The starting design is an antibody Fv that rests against a largely helical patch of a transglycosylase SLT domain-containing protein from Rhodospirillales. Every structure and binding effect described here is computed, and none is measured.

Target: MPAPLLACVLAAAIRYDIPPRVFPTIWEVERGANGVVHRNADGSSDLGLMQINTRWVSVISKITHMPAVQTAARLVSDGCFNVAASAVVLRTYLDETHGDLMQAIGDYHSHTHGLNEDYQKKILEQARRLFPTPPAQ

Starting design: VH: QVQLVESGGGVVQPGRSLRLSCAASGFTFRKALMHWVRQTTGKGLEWVAIIYRIIDIKYYADSVKGRLTISRDNSKNTLYLQMNSLRVEDTALYYCAREPYYTTSGTYTDGIWGQGTMVTVSS VL: DIQMTQSPSTLSASVGDRVTITCRASQSVSNNLAWYQQKPGKAPNLLIYKASTLQSGVPSRFSGSGSGTEFTLTISSLQPDDFATYYCQQYNNGYTFGQGTRVEIK

The two are predicted to dock like this:
């Protein structure tokens, strides 16, 4: 993960009580970047660095007190804003799964069972590659 | 001392509205997931709603969807339940509760409950 | 919503008895199951979470077991302080309480 984003990752991880290694691992699997938009079959889109789905725009808009259009645009173009938003998404799924980190990471990508499990496998593979020492839980 | 104190209960006619409040103290309210749970002698405990630390993330029991609304004001350390279109079957003792959660060390923290506020819906 | 069914609804027992209460879920809740004790006029108190983990300060005579759809709360030697109503609660998908089991001490 680029060095300028490391500070944003650490701040988001502290603010939302998320293991910081989760962010670069998800980033490696999602292959997102500033300016990247991926259109989904259901009409939603995945925005920017951490590939935040547009279904979260209304939530982020309310947290940041910004209009939805401006929020979506900033998710596309601002890597640190996108990382902070990904922490909101991850914390919501961590709370829903009652602290089950791998299930929450899977839910970040898909609630479809097979796609969720496939994503978790990719995450574990990338985590082992990026962090040869086992991450803290 | 950790404490939750509910208020706003009373006797109302069917179709009317009430707003319940829950004052929190002794913990970091803005980080907590908060619930409303109600209790009757006939049905026992029934979960009503949850609101997350992310204030737009809320879930409701099927029996109350569209009529009851959970909200929070973190600046006042207060949880709310707005109850509209009340029915006789909404008659219950209403508790607010803080969700138990895992610490980073894996310890499960105790959930905290208030003493409840009574809502009676009758004609 | 996931339905939770407790058995029995009421149980009479003597001090020193082994008491067993069961809870059945309409679909798997993994191990995301809690047991609560409630005494008259008081809010519920957490006894057990994750199906089998004792909450801090809970006497060791309480134990929980099970996973998936079937769960058991056991009181190995009933004490006078254990007169109460017991509820299971799933927290795997939404939140649902069982209907409760009232334990009456003779």
């Amino acid at each position: 993960m680029p060095a300028p984003l490391l500070a944003c990752v650490l701040a988001a991880a502290i603010r939302y009580d998320i293991p910081p290694r989760v962010f670069p691992t998800i980033w490696e699997v999602e292959r997102g970047a500033n300016g990247v938009v991926h259109r989904n079959a259901d009409g939603s889109s995945d925005l920017g660095l951490m590939q935040i789905n547009t279904r979260w725009v209304s939530v982020i808009s309310k947290i940041t007190h910004m209009p939805a259009v401006q929020t979506a645009a900033r998710l596309v173009s601002d890597g640190c804003f996108n990382v902070a938003a990904s922490a909101v998404v991850l914390r919501t799924y961590l709370d829903e799964t009652h602290g089950d980190l791998m299930q929450a990471i899977g839910d970040y990508h898909s609630h479809t069972h097979g796609l969720n499990e496939d994503y978790q496998k990719k995450i574990l593979e990338q985590a082992r590659r990026l962090f040869p020492t086992p991450p803290a839980q | 001392q950790v404490q939750l104190v509910e208020s706003g209960g009373g006797v109302v006619q069917p179709g009317r509205s009430l707003r319940l409040s829950c004052a929190a103290s002794g913990f970091t309210f803005r980080k907590a997931l908060m619930h409303w749970v109600r209790q009757t002698t006939g049905k026992g405990l029934e979960w009503v709603a949850i609101i997350y630390r992310i204030i737009d993330i809320k879930y409701y029991a099927d029996s109350v969807k569209g009529r009851l609304t959970i909200s929070r004001d973190n600046s006042k350390n207060t949880l709310y339940l707005q109850m509209n279109s009340l029915r006789v079957e909404d008659t219950a003792l209403y508790y607010c509760a803080r969700e138990p959660y895992y610490t980073t060390s894996g310890t499960y923290t105790d959930g905290i409950w208030g003493q409840g506020t009574m809502v009676t819906v009758s004609s | 919503d996931i339905q939770m069914t407790q058995s029995p609804s009421t149980l009479s027992a003597s001090v020193g008895d082994r008491v067993t209460i069961t809870c059945r879920a309409s679909q798997s809740v993994s191990n995301n199951l809690a047991w609560y004790q409630q005494k008259p006029g008081k809010a519920p108190n957490l006894l057990i979470y994750k199906a089998s983990t004792l909450q801090s300060g809970v006497p060791s005579r309480f134990s929980g077991s099970g996973s998936g759809t079937e769960f058991t709360l056991t009181i190995s030697s009933l004490q006078p302080d254990d007169f109460a109503t017991y509820y299971c609660q799933q927290y795997n998908n939404g939140y649902t309480f069982g209907q409760g089991t009232r334990v009456e001490i003779k």

Numbering runs sequentially along each chain, not by an antibody scheme. Heavy-chain CDR-H2 supplies most of the contacts, meeting target Tyr16, Asp17, Val88, Arg91, Thr92, Asp95 and Glu96. Heavy-chain Leu33 also leans on target Asp95, while light-chain Tyr91 and Tyr95 lie against target His98.

## Candidate 1: heavy-chain I54Y

Heavy-chain Ile54 touches target Tyr16 and Val88. With tyrosine there, the design is predicted to bind better and becomes the template, the basis for further substitutions.

The ring lies against target Tyr16 and Arg91, which may suit a broad aromatic face. Heavy-chain Ile55 and Thr104 gain contacts too, although heavy-chain Arg53 loses its salt bridge to target Asp17.

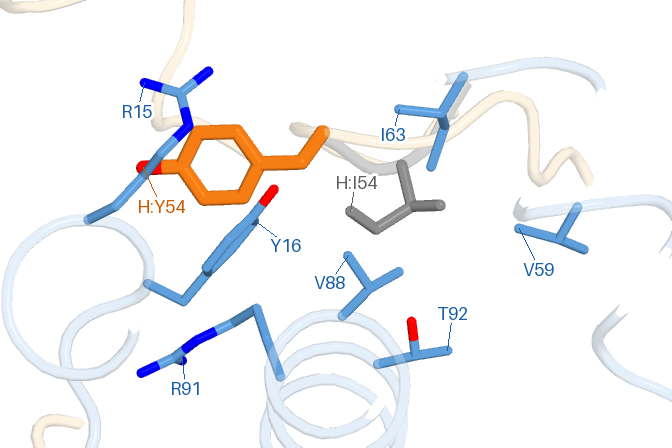
Heavy-chain I54Y near target Tyr16, Val88 and Arg91, with the old side chain gray, the new orange and the target blue. Throughout, dashed lines are the polar contacts of just the one model drawn; the text counts only contacts that most of the models share.

## Candidate 2: heavy-chain T104S

In CDR-H3, Thr104 rests on target Pro19 and Leu94. Serine leaves predicted binding about the same, so the template stays. It keeps the Pro19 contact and hydrogen-bonds to target Asp17, perhaps offsetting the lost methyl group.

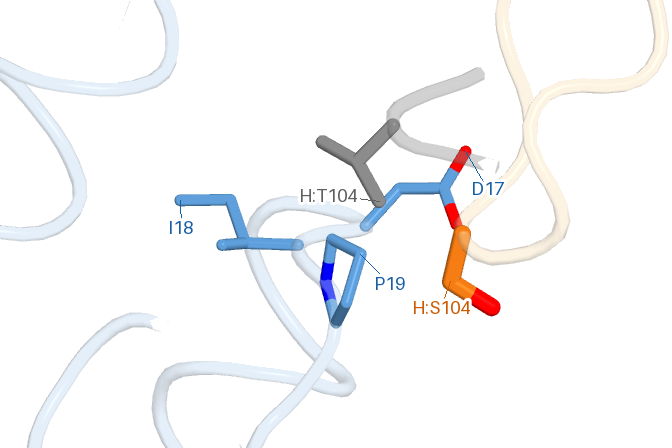
Heavy-chain T104S overlaid beside target Asp17 and Pro19.

## Candidate 3: heavy-chain Y102E

Tyr102, also in CDR-H3, contacts target His98. The glutamate version is predicted to bind far better and is carried forward.

Glutamate only grazes target Asp17, which hardly explains the gain. The benefit may be indirect, since neighbouring heavy-chain Tyr101 now lies against target Arg91 and hydrogen-bonds to it.

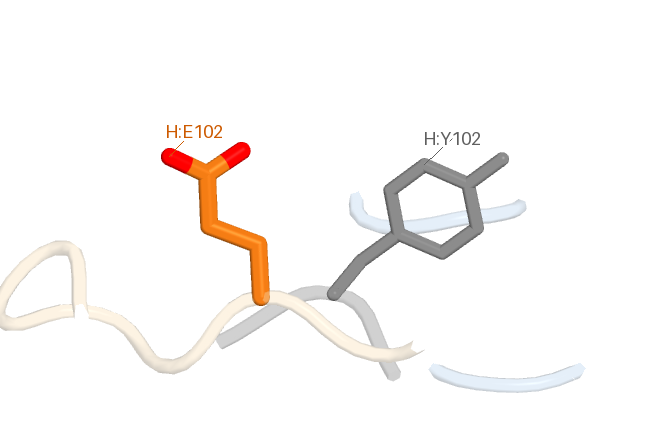
Heavy-chain Y102E overlaid, with no target residue close enough to draw.

## Candidate 4: light-chain Y95L

Tyr95 of CDR-L3 sits against target His98. Predicted binding is far worse with leucine, and the template is kept. No reliable pose emerges, but the histidine may need a flat ring beside it.

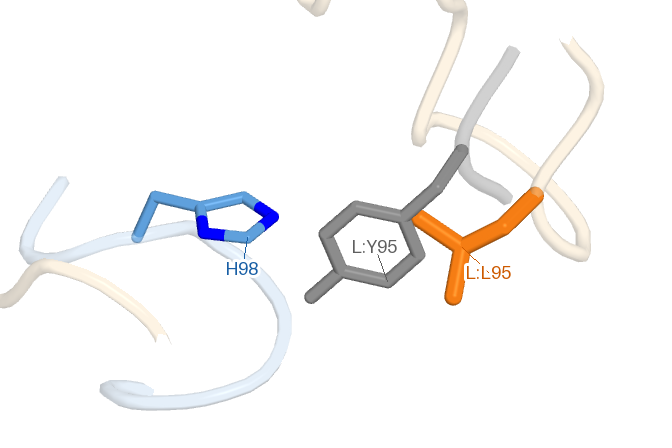
Light-chain Y95L beside target His98.

## Candidate 5: heavy-chain Y54L/E99K/Y101G, light-chain Y91L

Heavy-chain Tyr54 touches target Tyr16 and Arg91, and heavy-chain Tyr101 hydrogen-bonds to target Asp17 and Arg91. Target His98 is brushed by heavy-chain Glu99 and held by light-chain Tyr91.

This combination is predicted to bind far worse and is dropped. Its placement is uncertain. Removing three rings and reversing a charge could each hurt, so no one substitution takes the blame.

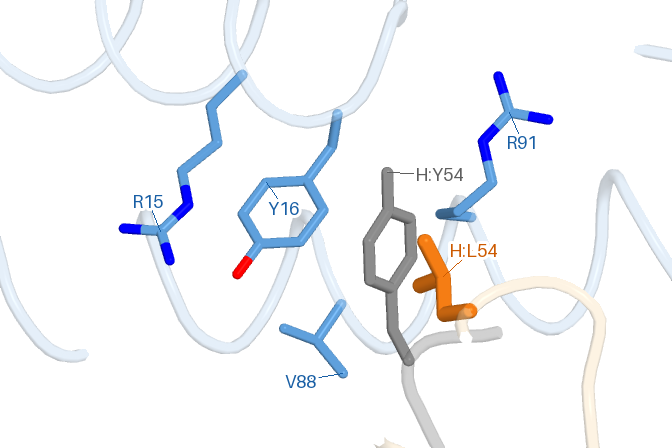
Heavy-chain Y54L near target Tyr16 and Arg91.

## Candidate 6: heavy-chain L33I/Y54L/I55V, light-chain Y91S

Heavy-chain Tyr54 and light-chain Tyr91 change again. Joining them are heavy-chain Leu33, on target Asp95, and heavy-chain Ile55, on target Trp56, Val59 and Val88.

The prediction is far worse binding, leaving the template in place. Reshaping so much of the contact surface may spoil the fit, though there is no dependable pose to show how.

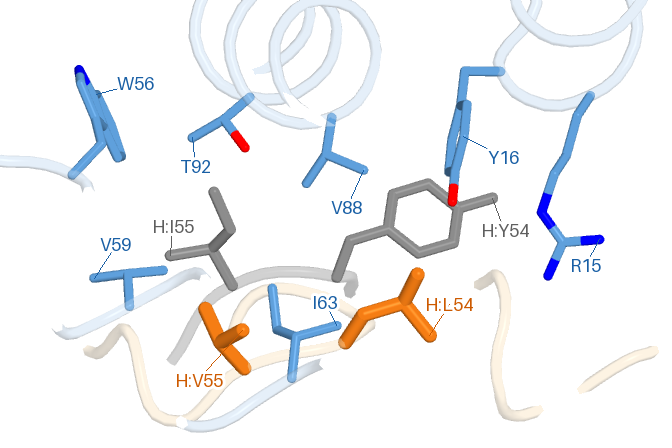
Heavy-chain Y54L/I55V laid onto the template's pose near target Tyr16, Trp56 and Val59.

## Candidate 7: light-chain Y91A

Tyr91 of CDR-L3 meets target His98 through packing and a backbone hydrogen bond. Alanine is predicted to bind about equally well and is not adopted.

The backbone bond survives, and light-chain Lys50 now touches His98 and bonds to its backbone. That compensation may make the ring dispensable.

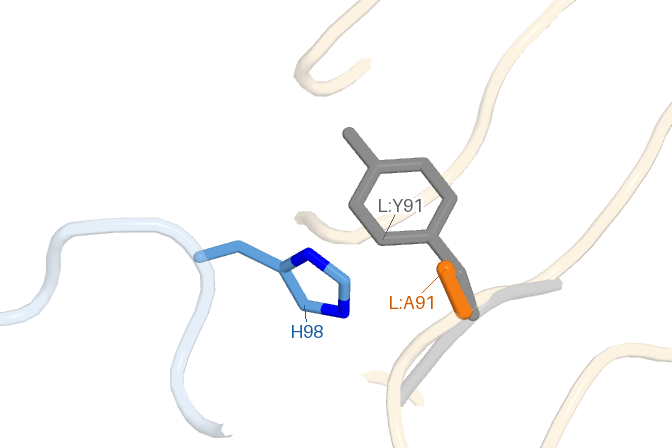
Light-chain Y91A beside target His98.

## Candidate 8: heavy-chain I57Y

Ile57 in CDR-H2 only just reaches target Thr92. A tyrosine here makes predicted binding far worse, so isoleucine stays.

The ring contacts target Trp56, Val59 and Thr92, while heavy-chain Ile55 loses target Val88. These contacts do not explain so large a drop, though the extra bulk may disturb how the loop sits.

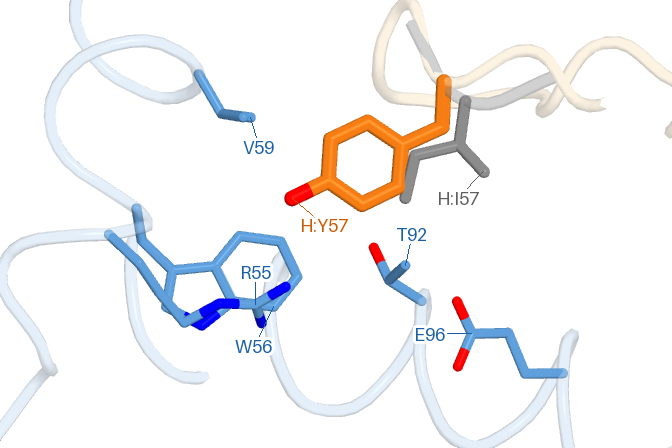
Heavy-chain I57Y near target Trp56, Val59 and Thr92.

## Candidate 9: heavy-chain Y54F

This substitution removes the hydroxyl from the ring lying against target Tyr16 and Arg91. The candidate is predicted to bind worse and is set aside.

Phenylalanine keeps both contacts, while heavy-chain Ile55 trades target Val88 for Ile63. The hydroxyl seems to matter, perhaps by suiting the polar surroundings, although no hydrogen bond accounts for it.

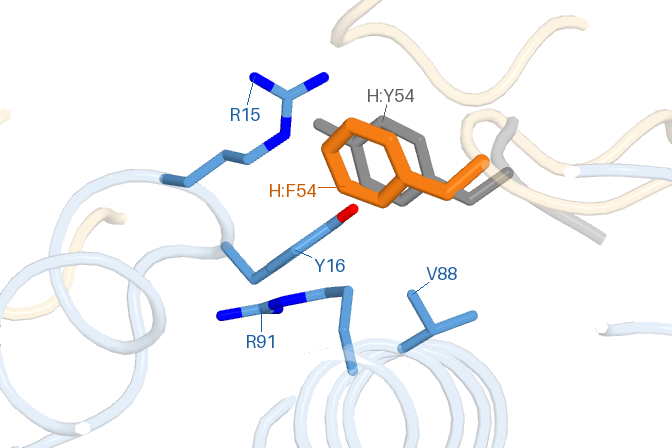
Heavy-chain Y54F near target Tyr16 and Arg91.

## Candidate 10: heavy-chain Y52F/I55V/Y108V, light-chain Y91F

Heavy-chain Tyr52 covers target Thr92, Asp95 and Glu96, and heavy-chain Ile55 touches target Trp56, Val59 and Val88. Heavy-chain Tyr108 has no lasting contact, and light-chain Tyr91 meets target His98. Together, the substitutions give a design predicted to bind better, and it becomes the template.

Both phenylalanines preserve the old contacts. Heavy-chain Val55 retains only target Val59, and heavy-chain Val108 still has no steady partner. Heavy-chain Ile57 gains target Trp56, while heavy-chain Glu99 and light-chain Lys50 hydrogen-bond to target His98. Trimming may let the loops settle closer, but the credit belongs to the set.

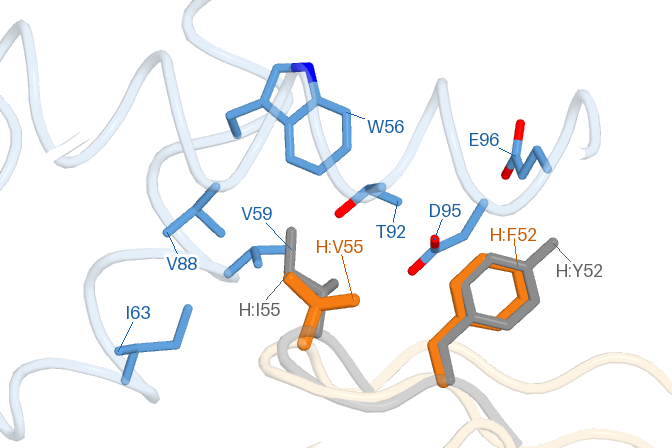
Heavy-chain Y52F/I55V near target Val59, Thr92, Asp95 and Glu96.

## Candidate 11: heavy-chain F52T

Phe52 in CDR-H2 spans the helical target residues Thr92, Asp95 and Glu96. With threonine, the design is predicted to bind far worse and is discarded. It finds no convincing pose, plausibly because a short side chain cannot cover that surface.

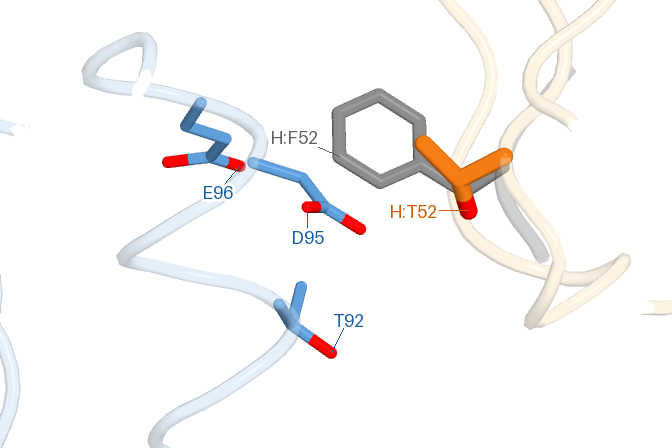
Heavy-chain F52T laid onto the template's pose near target Thr92, Asp95 and Glu96.

## Candidate 12: heavy-chain L33A

Leu33 of CDR-H1 leans on target Asp95. Shortening it to alanine gives far worse predicted binding, so leucine remains.

Alanine makes no stable contact, heavy-chain Phe52 loses target Thr92, and heavy-chain Ile57 loses target Trp56. Despite small contact gains elsewhere, this suggests that leucine helps brace CDR-H2.

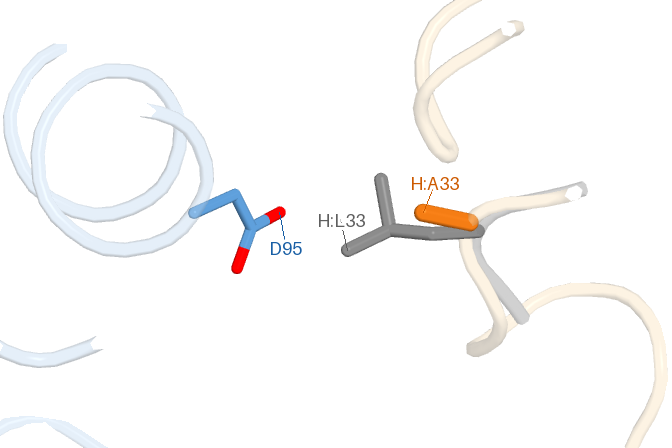
Heavy-chain L33A beside target Asp95.

## Candidate 13: heavy-chain D56W

Asp56 in CDR-H2 forms a salt bridge with target Lys62. The tryptophan candidate is predicted to bind far worse and is not kept. It cannot be placed reliably, and the lost charge, the added bulk or both could be responsible.

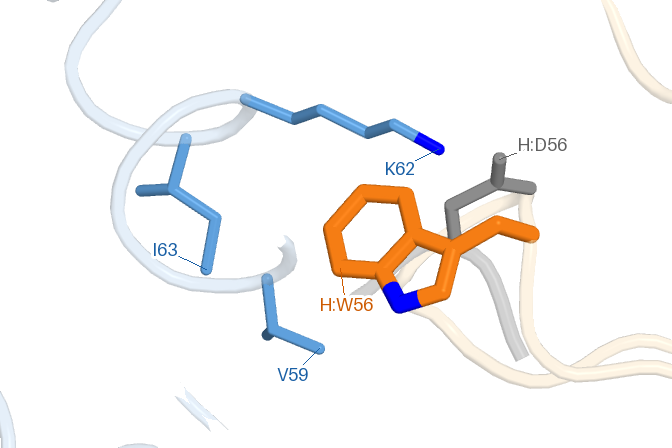
Heavy-chain D56W near target Val59, Lys62 and Ile63.

## Candidate 14: heavy-chain Y54L/E99S/Y101E, light-chain F91N

Heavy-chain Tyr54 and Tyr101 together engage target Tyr16, Asp17 and Arg91, while heavy-chain Glu99 and light-chain Phe91 hold target His98. Far worse binding is predicted after these substitutions, and the template stands.

No trustworthy pose results. Both contact regions are probably weakened, but the individual effects cannot be separated.

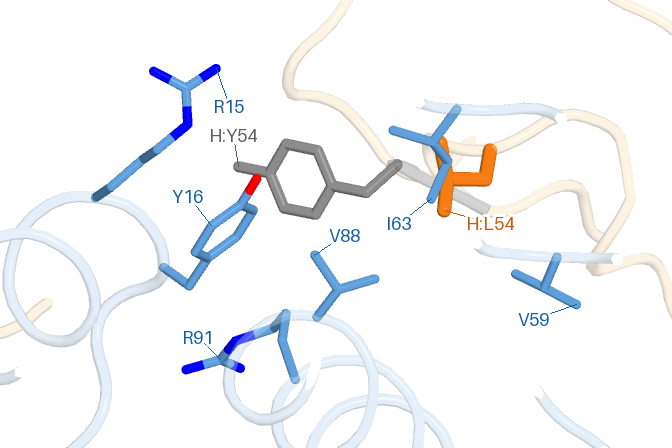
Heavy-chain Y54L laid onto the template's pose near target Tyr16 and Arg91.

## What the predictions favor

Candidate 10 is the best design overall and is predicted to bind far better than the start. It carries heavy-chain Y52F/I54Y/I55V/Y102E/Y108V and light-chain Y91F.

Final design: VH: QVQLVESGGGVVQPGRSLRLSCAASGFTFRKALMHWVRQTTGKGLEWVAIIFRYVDIKYYADSVKGRLTISRDNSKNTLYLQMNSLRVEDTALYYCAREPYETTSGTVTDGIWGQGTMVTVSS VL: DIQMTQSPSTLSASVGDRVTITCRASQSVSNNLAWYQQKPGKAPNLLIYKASTLQSGVPSRFSGSGSGTEFTLTISSLQPDDFATYYCQQFNNGYTFGQGTRVEIK

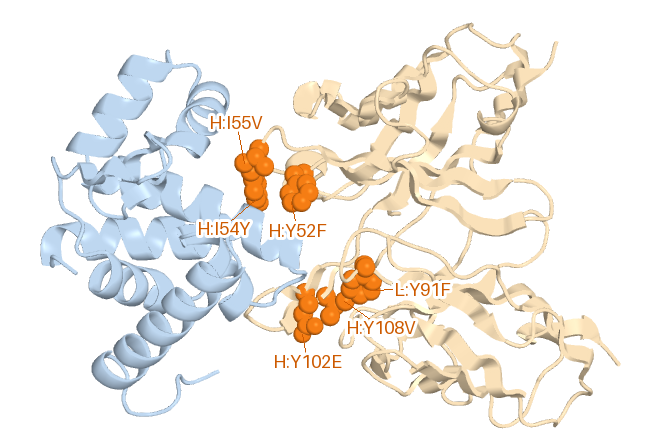
The final complex, with the target pale blue, the binder pale orange and substituted side chains as orange spheres.

On the heavy chain, the predictions favor an aromatic ring at 52 over target Thr92, Asp95 and Glu96, supported by leucine at 33. They prefer tyrosine at 54 against target Tyr16 and Arg91, aspartate at 56 opposite target Lys62, and glutamate over tyrosine at 102. Heavy-chain Tyr101 links target Asp17 and Arg91, though it is never tested alone.

Around target His98, they favor keeping light-chain Tyr95, whereas light-chain position 91 bonds through its backbone and tolerates alanine. They argue against shrinking heavy-chain 33 or 52, putting bulky rings at heavy-chain 56 or 57, and stripping several interface aromatics at once.